# Varying a minibinder against a papain-family peptidase

The target is a peptidase C1A papain C-terminal domain-containing protein from malvids.

Target sequence: MQETCDTQINEVATISGYQMVPKNDEEALLKAVANQPVSVALEGYGRDFQLYDGGVFTGDCGNSLTHAVTIVGYGTSKKGLNYWLIKNSWGQRWGENGHMKIQRNVERQGGLCGIAMKASYPTA

Starting binder sequence: SREAILRAMRYDKKDEIILYIKLIEIYEEKPEGAEKLGEDIEQLKEDKKQAEKELAEIEELLQ

Folding the sequences together gives this model.
């Protein structure tokens, strides 16, 4: 039994010096984020995401990868919600000083908004 | 130490460039999405170019 990587065609397009996080695996993503910031793609097109202004985002979104952000941390809110802390590029007035807490470890294969579907970080 | 600070800066800059690459790829594939999200693809390309210049400067200091 051989482990099949679906990036064979995409490896031709992969930028040298980057490591991909195993797809659809929020535990692997957690391990990666614990060691460095991680760039991810996600669905940023939705109205709930664009209008986010604070708290842990648990809103409706799909998994159409229409935007990219950086995960810079993770944690658990006072109410017990696990989250990723992301840094966005929409200015300091969006979200929490330009950042968002987005729910982590949801019951979706690719994570909330598809955040675990296409994650990568630079190699040293 | 100075080296540790520069290494952290180098990593942060590389990560920034990866993000720009992803954004540009996404928005060039779906230009209407960039407009709906208020993103300027040409500005992103300039930002990537500037980040690459800054990375080169950091790497020079680490030699």

Nothing here has been measured: all structures and all effects on binding are computed predictions.

## Round 1: L19->Q

Binder L19, in helix 1, becomes glutamine. The starting design has no reliable placement on the target, so the leucine's contacts are unknown.

As modelled, L19->Q is a large gain for binding, and this variant becomes the parent, the design on which further substitutions are made. Q19 lies against target A68 and V69 and hydrogen-bonds to T70 and the V69 backbone. Its amide probably fixes the helix in place through bonds that leucine's side chain cannot make.

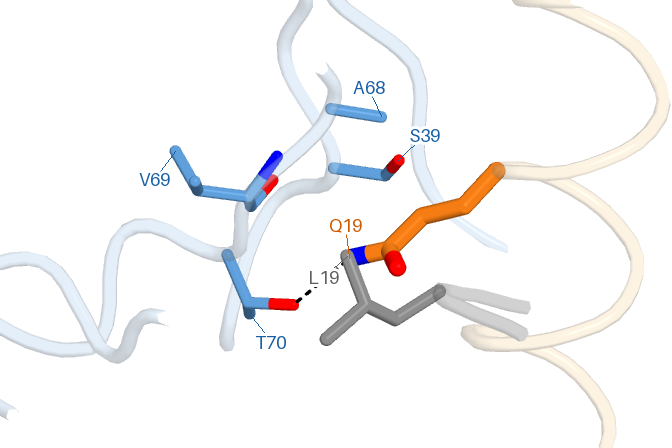
L19->Q, with the old side chain in gray, the new one in orange, and target S39, A68, V69 and T70 in blue. These views use one predicted model apiece and draw its polar contacts as dashes; the text counts only contacts that most of the models share.

## Round 2: E25->D

Binder E25, in helix 1, forms a salt bridge with target K118. Aspartate keeps the charge but is one carbon shorter.

Against the parent, E25->D likely ties on predicted binding and is not kept. D25 only grazes K118, which suggests that the salt bridge contributes little.

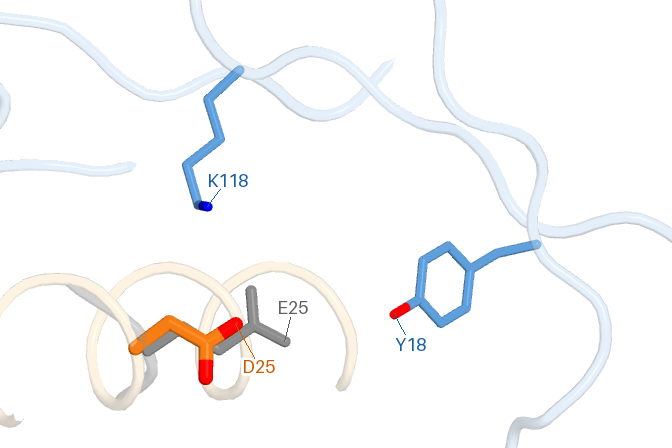
E25->D beside target Y18 and K118.

## Round 3: D15->L + K22->M

Two charged residues in binder helix 1 become nonpolar. D15 hydrogen-bonds to target T70, while K22 rests against target S39, V40 and K118 and hydrogen-bonds to S120.

The calculations indicate that D15->L + K22->M strongly favors complex formation, and both substitutions enter the parent. L15 contacts target P37, V38, S39 and P122, and its backbone hydrogen-bonds to S39. M22 keeps the lysine's neighbors and adds target A119, without the hydrogen bond. Binder I18 and Q19 also gain contact with S39, Q19 adding a hydrogen bond. This surface plausibly prefers being covered by uncharged groups, although the credit cannot be divided between the substitutions.

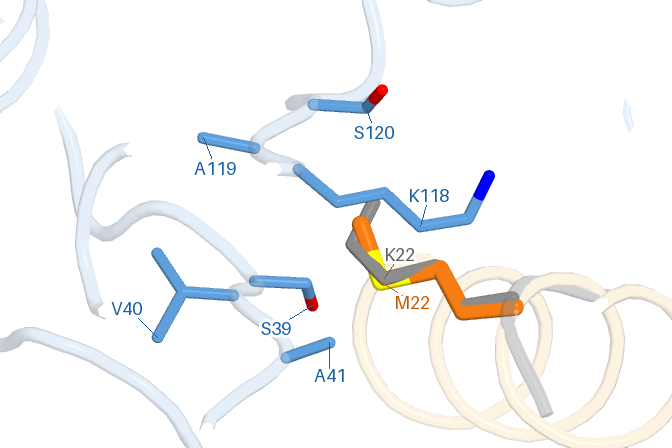
K22->M among target S39, V40, A41, K118, A119 and S120.

## Round 4: Q19->L

Binder Q19 returns to leucine. In the parent it touches target S39, A68 and V69 and hydrogen-bonds to S39, T70 and the V69 backbone.

Q19->L seems to diminish predicted affinity sharply, so glutamine stays. Leucine still meets A68 and V69 but makes none of the hydrogen bonds, and neighboring contacts rearrange. Even with L15 and M22 present, the binder appears to depend on this polar anchor.

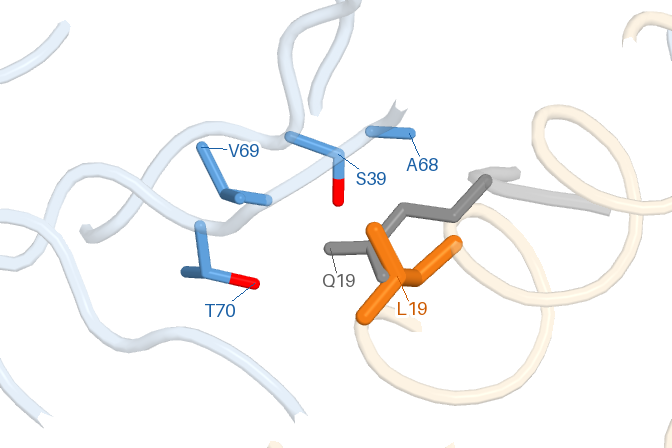
Q19->L facing target S39, A68, V69 and T70.

## Round 5: L15->R

Arginine replaces binder L15, whose side chain sits among target P37, V38, S39 and P122.

The computed effect of L15->R on binding is detrimental, and the parent stands. R15 keeps P122 and the backbone bond to S39 and adds a hydrogen bond to target T70, but it leaves P37 and V38. The new bond probably cannot repay the lost nonpolar contact and the cost of partly burying a charge.

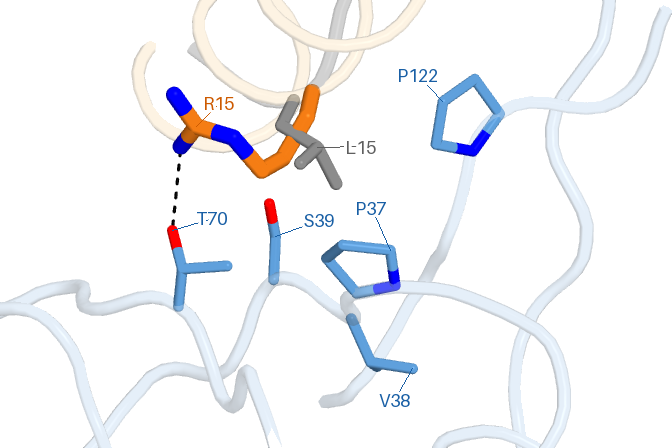
L15->R with target P37, V38, S39, T70 and P122.

## Round 6: L15->S + Q19->I

Binder L15, which covers the patch around target P37 and P122, becomes serine. Binder Q19, hydrogen-bonded to target S39, V69 and T70, becomes isoleucine.

In the model's view, L15->S + Q19->I is a large loss for binding, and the pair is dropped. S15 retains only its backbone bond to S39, and I19 touches target A68 and V69 without hydrogen bonding. Both losses may matter, though round 4 shows that replacing the glutamine alone can be very costly.

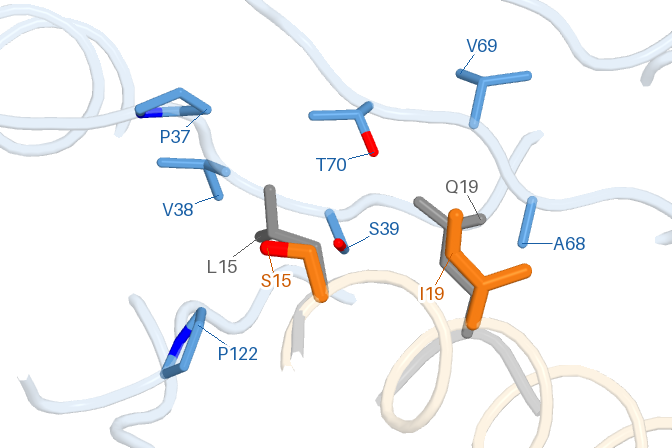
L15->S + Q19->I with target P37, V38, S39, A68, V69, T70 and P122.

## Round 7: L23->F

Binder L23, in helix 1, leans on target H67 and A68. Phenylalanine puts an aromatic ring there.

Against the parent, L23->F is predicted to lose heavily on binding, so leucine remains. F23 touches the same residues, but binder I18 and Q19 lose their close fit against target S39, and binder E39 loses its hydrogen bond to target Y45. The bulkier ring may lever the binder out of position.

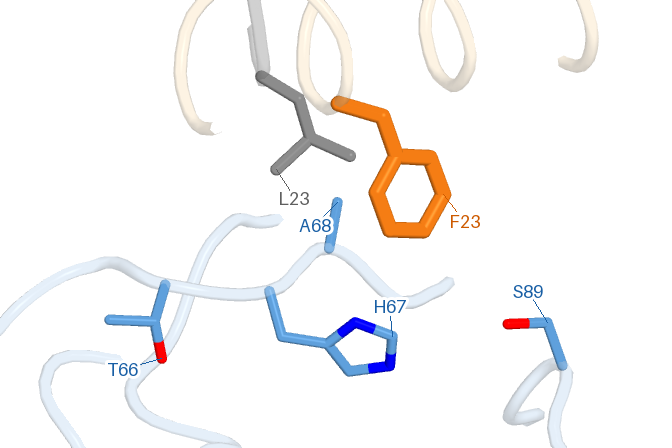
L23->F near target T66, H67, A68 and S89.

## Round 8: I26->F

Farther along helix 1, binder I26 contacts target L65 and K118. It too is changed to phenylalanine.

The calculations indicate that I26->F is roughly neutral toward complex formation, and it is not adopted. The ring keeps L65 and trades K118 for target S64 and T66, while binder M22 trades target S120 for A41. These exchanges may simply cancel.

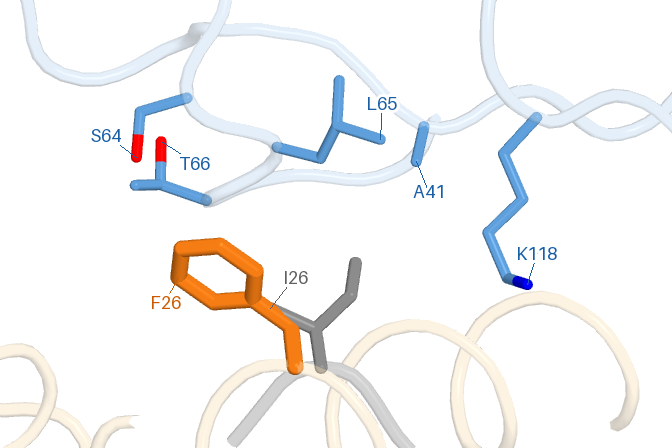
I26->F with target A41, S64, L65, T66 and K118.

## Round 9: I26->N

The same binder isoleucine, next to target L65 and K118, now becomes a polar asparagine.

I26->N seems to leave modelled affinity intact, and the parent is unchanged. N26 exchanges the isoleucine's contacts for a hydrogen bond to the L65 backbone. Since aliphatic, aromatic and amide side chains fare alike, this position appears permissive.

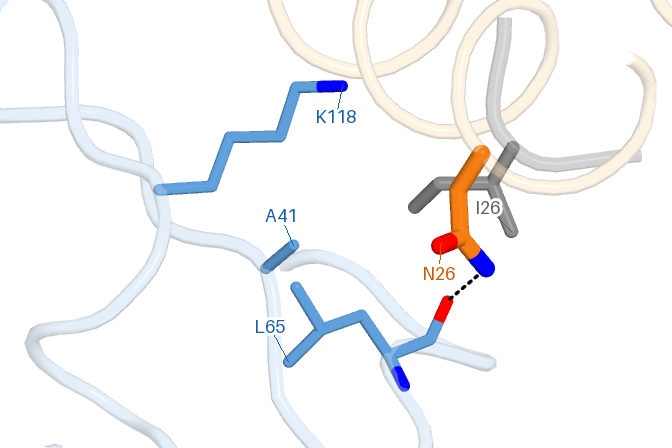
I26->N beside target A41, L65 and K118.

## Round 10: K14->E

Binder K14, in helix 1, rests against target P122. Glutamate reverses its charge.

The predicted effect of K14->E on binding is neutral, and lysine is retained. E14 also touches P122, so the contact probably relies on the hydrocarbon stem that both side chains share.

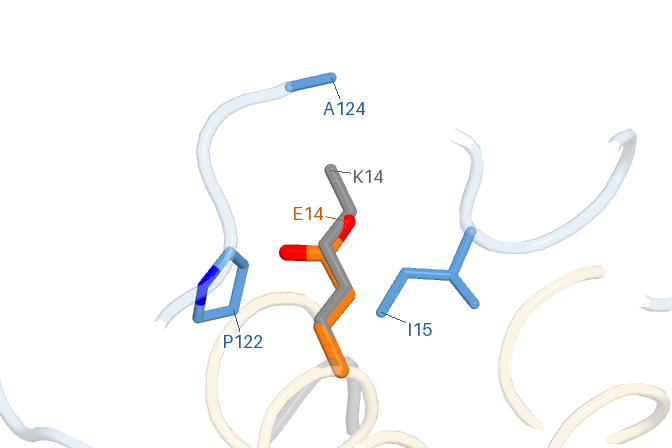
K14->E near target I15, P122 and A124.

## Round 11: L37->D + L44->I

Binder L37, in helix 2, touches target Y45 and T66 and becomes aspartate. Binder L44, in helix 3, has no lasting target contact and becomes isoleucine.

As modelled, L37->D + L44->I makes little difference to binding, and neither is carried forward. D37 keeps Y45 but loses T66, while I44 likewise finds no steady partner. The leucine's contact with T66 looks dispensable.

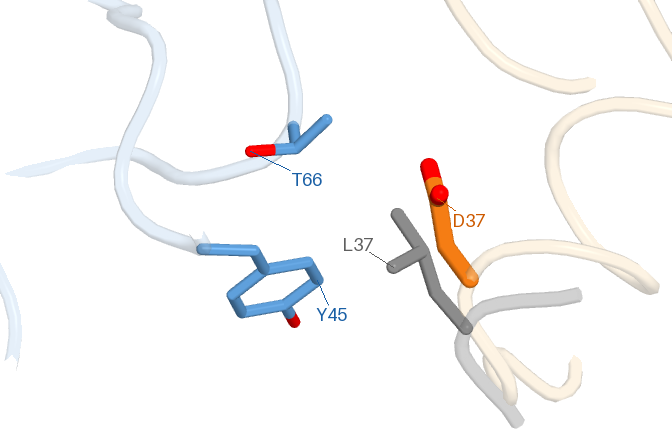
L37->D beside target Y45 and T66.

## Round 12: L37->I

Binder L37, against target Y45 and T66, is exchanged for its isomer isoleucine.

Against the parent, L37->I is expected to tie on binding and is set aside. Both contacts persist, although binder E39 loses its hydrogen bond to Y45. That bond is therefore unlikely to explain round 7 by itself.

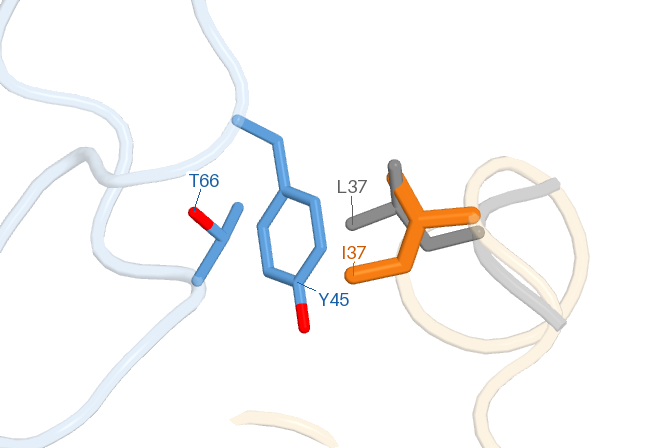
L37->I beside target Y45 and T66.

## Round 13: G33->E

Binder G33, in helix 2, has no side chain and no persistent contact with the target. It becomes glutamate.

The calculations indicate that G33->E favors complex formation, and the variant becomes the parent. E33 reaches target S64 and hydrogen-bonds to it. The added bond is a likely cause, and replacing a flexible glycine may also steady the helix.

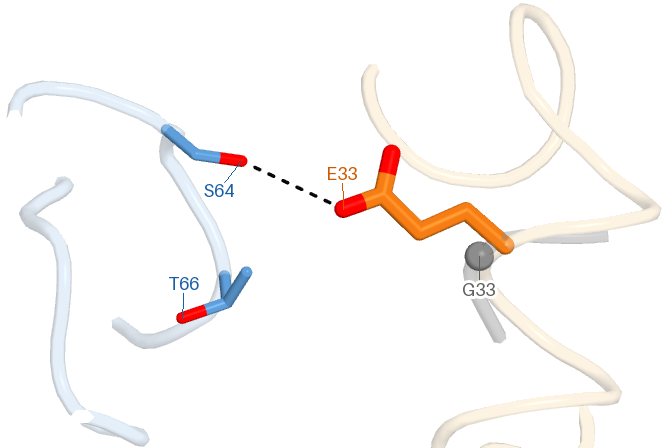
G33->E near target S64 and T66.

## Round 14: L37->W

Binder L37, the neighbor of target Y45 and T66, is enlarged to tryptophan.

L37->W seems to leave predicted affinity about where it is, so leucine stays. W37 touches only Y45. Elsewhere, binder K14 and I18 reach target I15, and K14 hydrogen-bonds to the backbone of target A124. These additions bring no evident benefit, and position 37 appears tolerant of size.

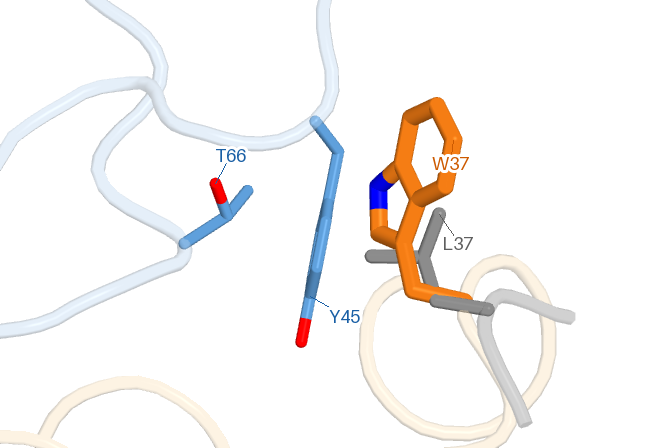
L37->W beside target Y45 and T66.

## Round 15: I21->Y

Tyrosine replaces binder I21, a helix 1 residue that lies against target Y18.

The computed effect of I21->Y on binding is neutral, and it is not kept. Y21 makes no stable target contact, while binder K14 gains a hydrogen bond to the backbone of target A124. Either the contact with Y18 is minor or the new bond offsets its loss.

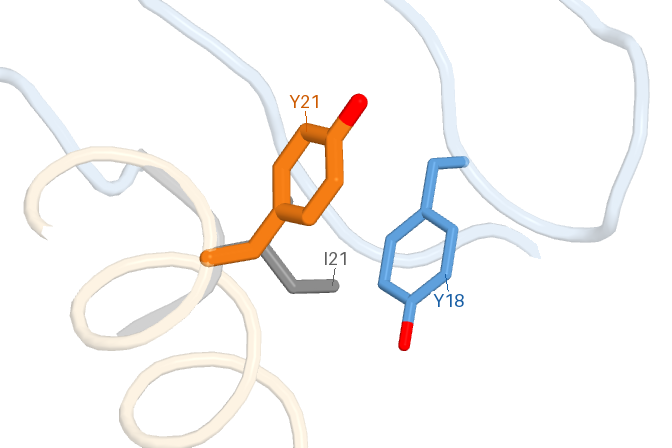
I21->Y with target Y18.

## Round 16: L15->N + L37->D

Two binder leucines become polar: L15, which meets target P37, V38, S39 and P122, and L37, which meets target Y45 and T66.

By the model's account, L15->N + L37->D is a loss for binding, and the parent stands. N15 hydrogen-bonds to S39 and touches P122 but gives up P37 and V38, while D37 again loses T66. Because L37->D is tolerated in round 11, position 15 is the likelier cause, though L15->N is not tested alone.

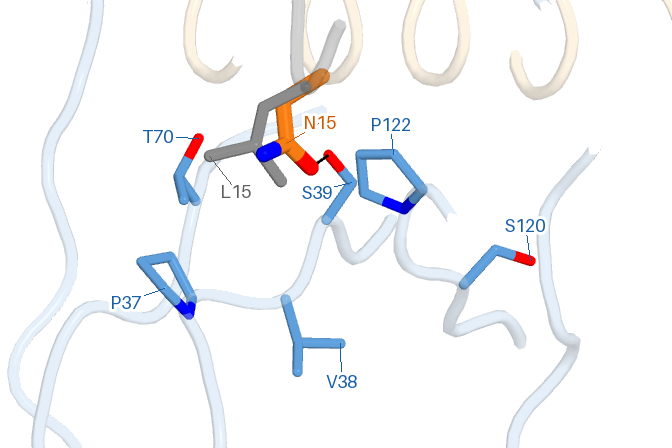
L15->N with target P37, V38, S39, T70, S120 and P122.

## Round 17: Y11->M

Binder Y11, in helix 1, contacts target Q36, P37 and P122 and hydrogen-bonds to the P37 backbone. Methionine removes both ring and hydroxyl.

Against the parent, Y11->M likely ties on computed binding, and tyrosine remains. M11 touches only P122. The contacts do not explain why so much can be given up at no apparent cost.

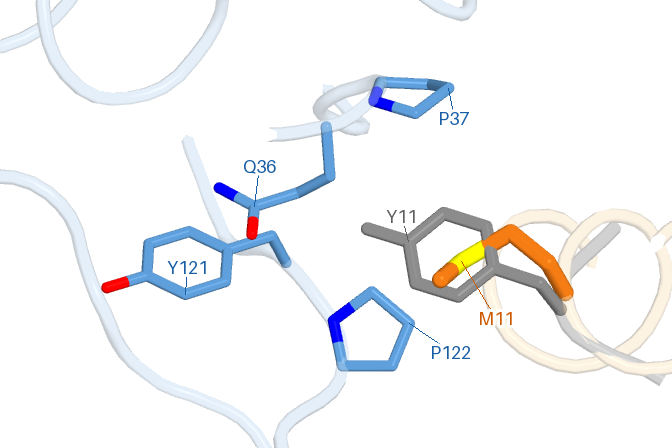
Y11->M near target Q36, P37, Y121 and P122.

## Round 18: L15->F

Phenylalanine, also nonpolar but larger, replaces binder L15 among target P37, V38, S39 and P122.

The calculations indicate that L15->F strongly disfavors complex formation, and it is rejected. F15 reaches target T70 and Y121 but no longer fits against V38 and S39, although its backbone bond survives. Binder Y11 loses Q36, P122 and its hydrogen bond. Given round 17, those losses probably signal a ring too large for the site more than they cause the decline.

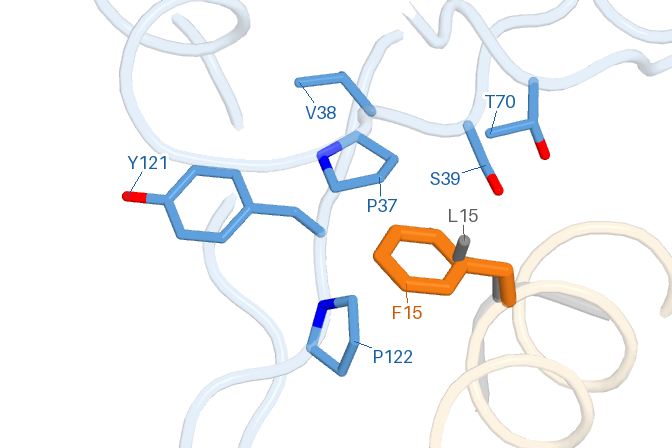
L15->F with target P37, V38, S39, T70, Y121 and P122.

## Round 19: M22->Y

Binder M22 lies across target S39, V40, K118, A119 and S120. It becomes tyrosine.

M22->Y seems to preserve predicted affinity, and the parent is retained. Y22 keeps V40, K118 and A119 and hydrogen-bonds to the side chain and backbone of S120. These bonds may balance its lost contact with S39 and that of binder I26 with K118.

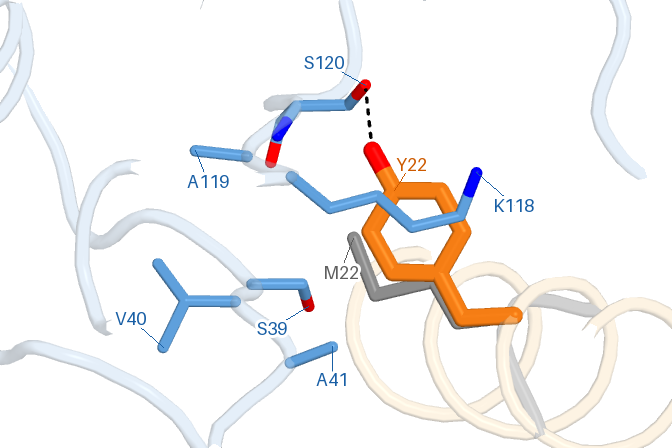
M22->Y, with the old binder overlaid on the new pose, among target S39, V40, A41, K118, A119 and S120.

## The final design

The best design overall carries D15->L + L19->Q + K22->M + G33->E. It is predicted to bind far better than the start, with a confidently modelled interface.

Final binder sequence: SREAILRAMRYDKKLEIIQYIMLIEIYEEKPEEAEKLGEDIEQLKEDKKQAEKELAEIEELLQ

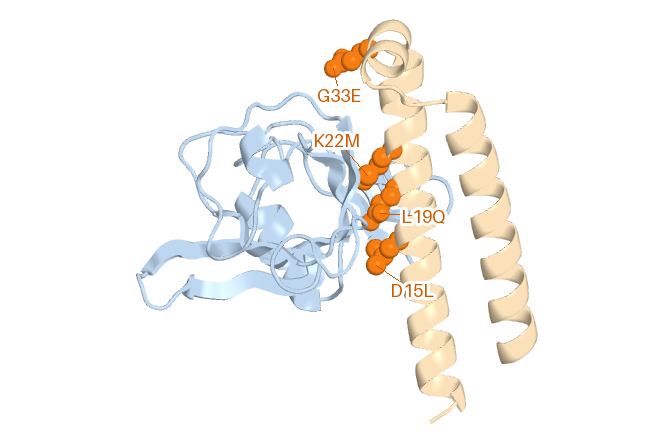
The final complex, with the target in pale blue, the binder in pale orange, and side chains that differ from the start as orange spheres.

## What this target wants from a binder

The predictions favor a helix laid across the target's strands, with binder positions 15, 19 and 23 the most demanding. Position 19 does best with glutamine, bonded to target S39, V69 and T70. Leucine is preferred at 15, against target P37, V38 and P122, and at 23, against target H67 and A68. Methionine and tyrosine serve equally at binder position 22, and a glutamate at 33 extends the interface to target S64.

The predictions argue against aliphatic residues at binder position 19, charged or small polar residues at 15, and phenylalanine at 15 or 23. Binder positions 11, 14, 21, 25, 26 and 37 touch the target yet accept the substitutions tried, so they offer the most freedom.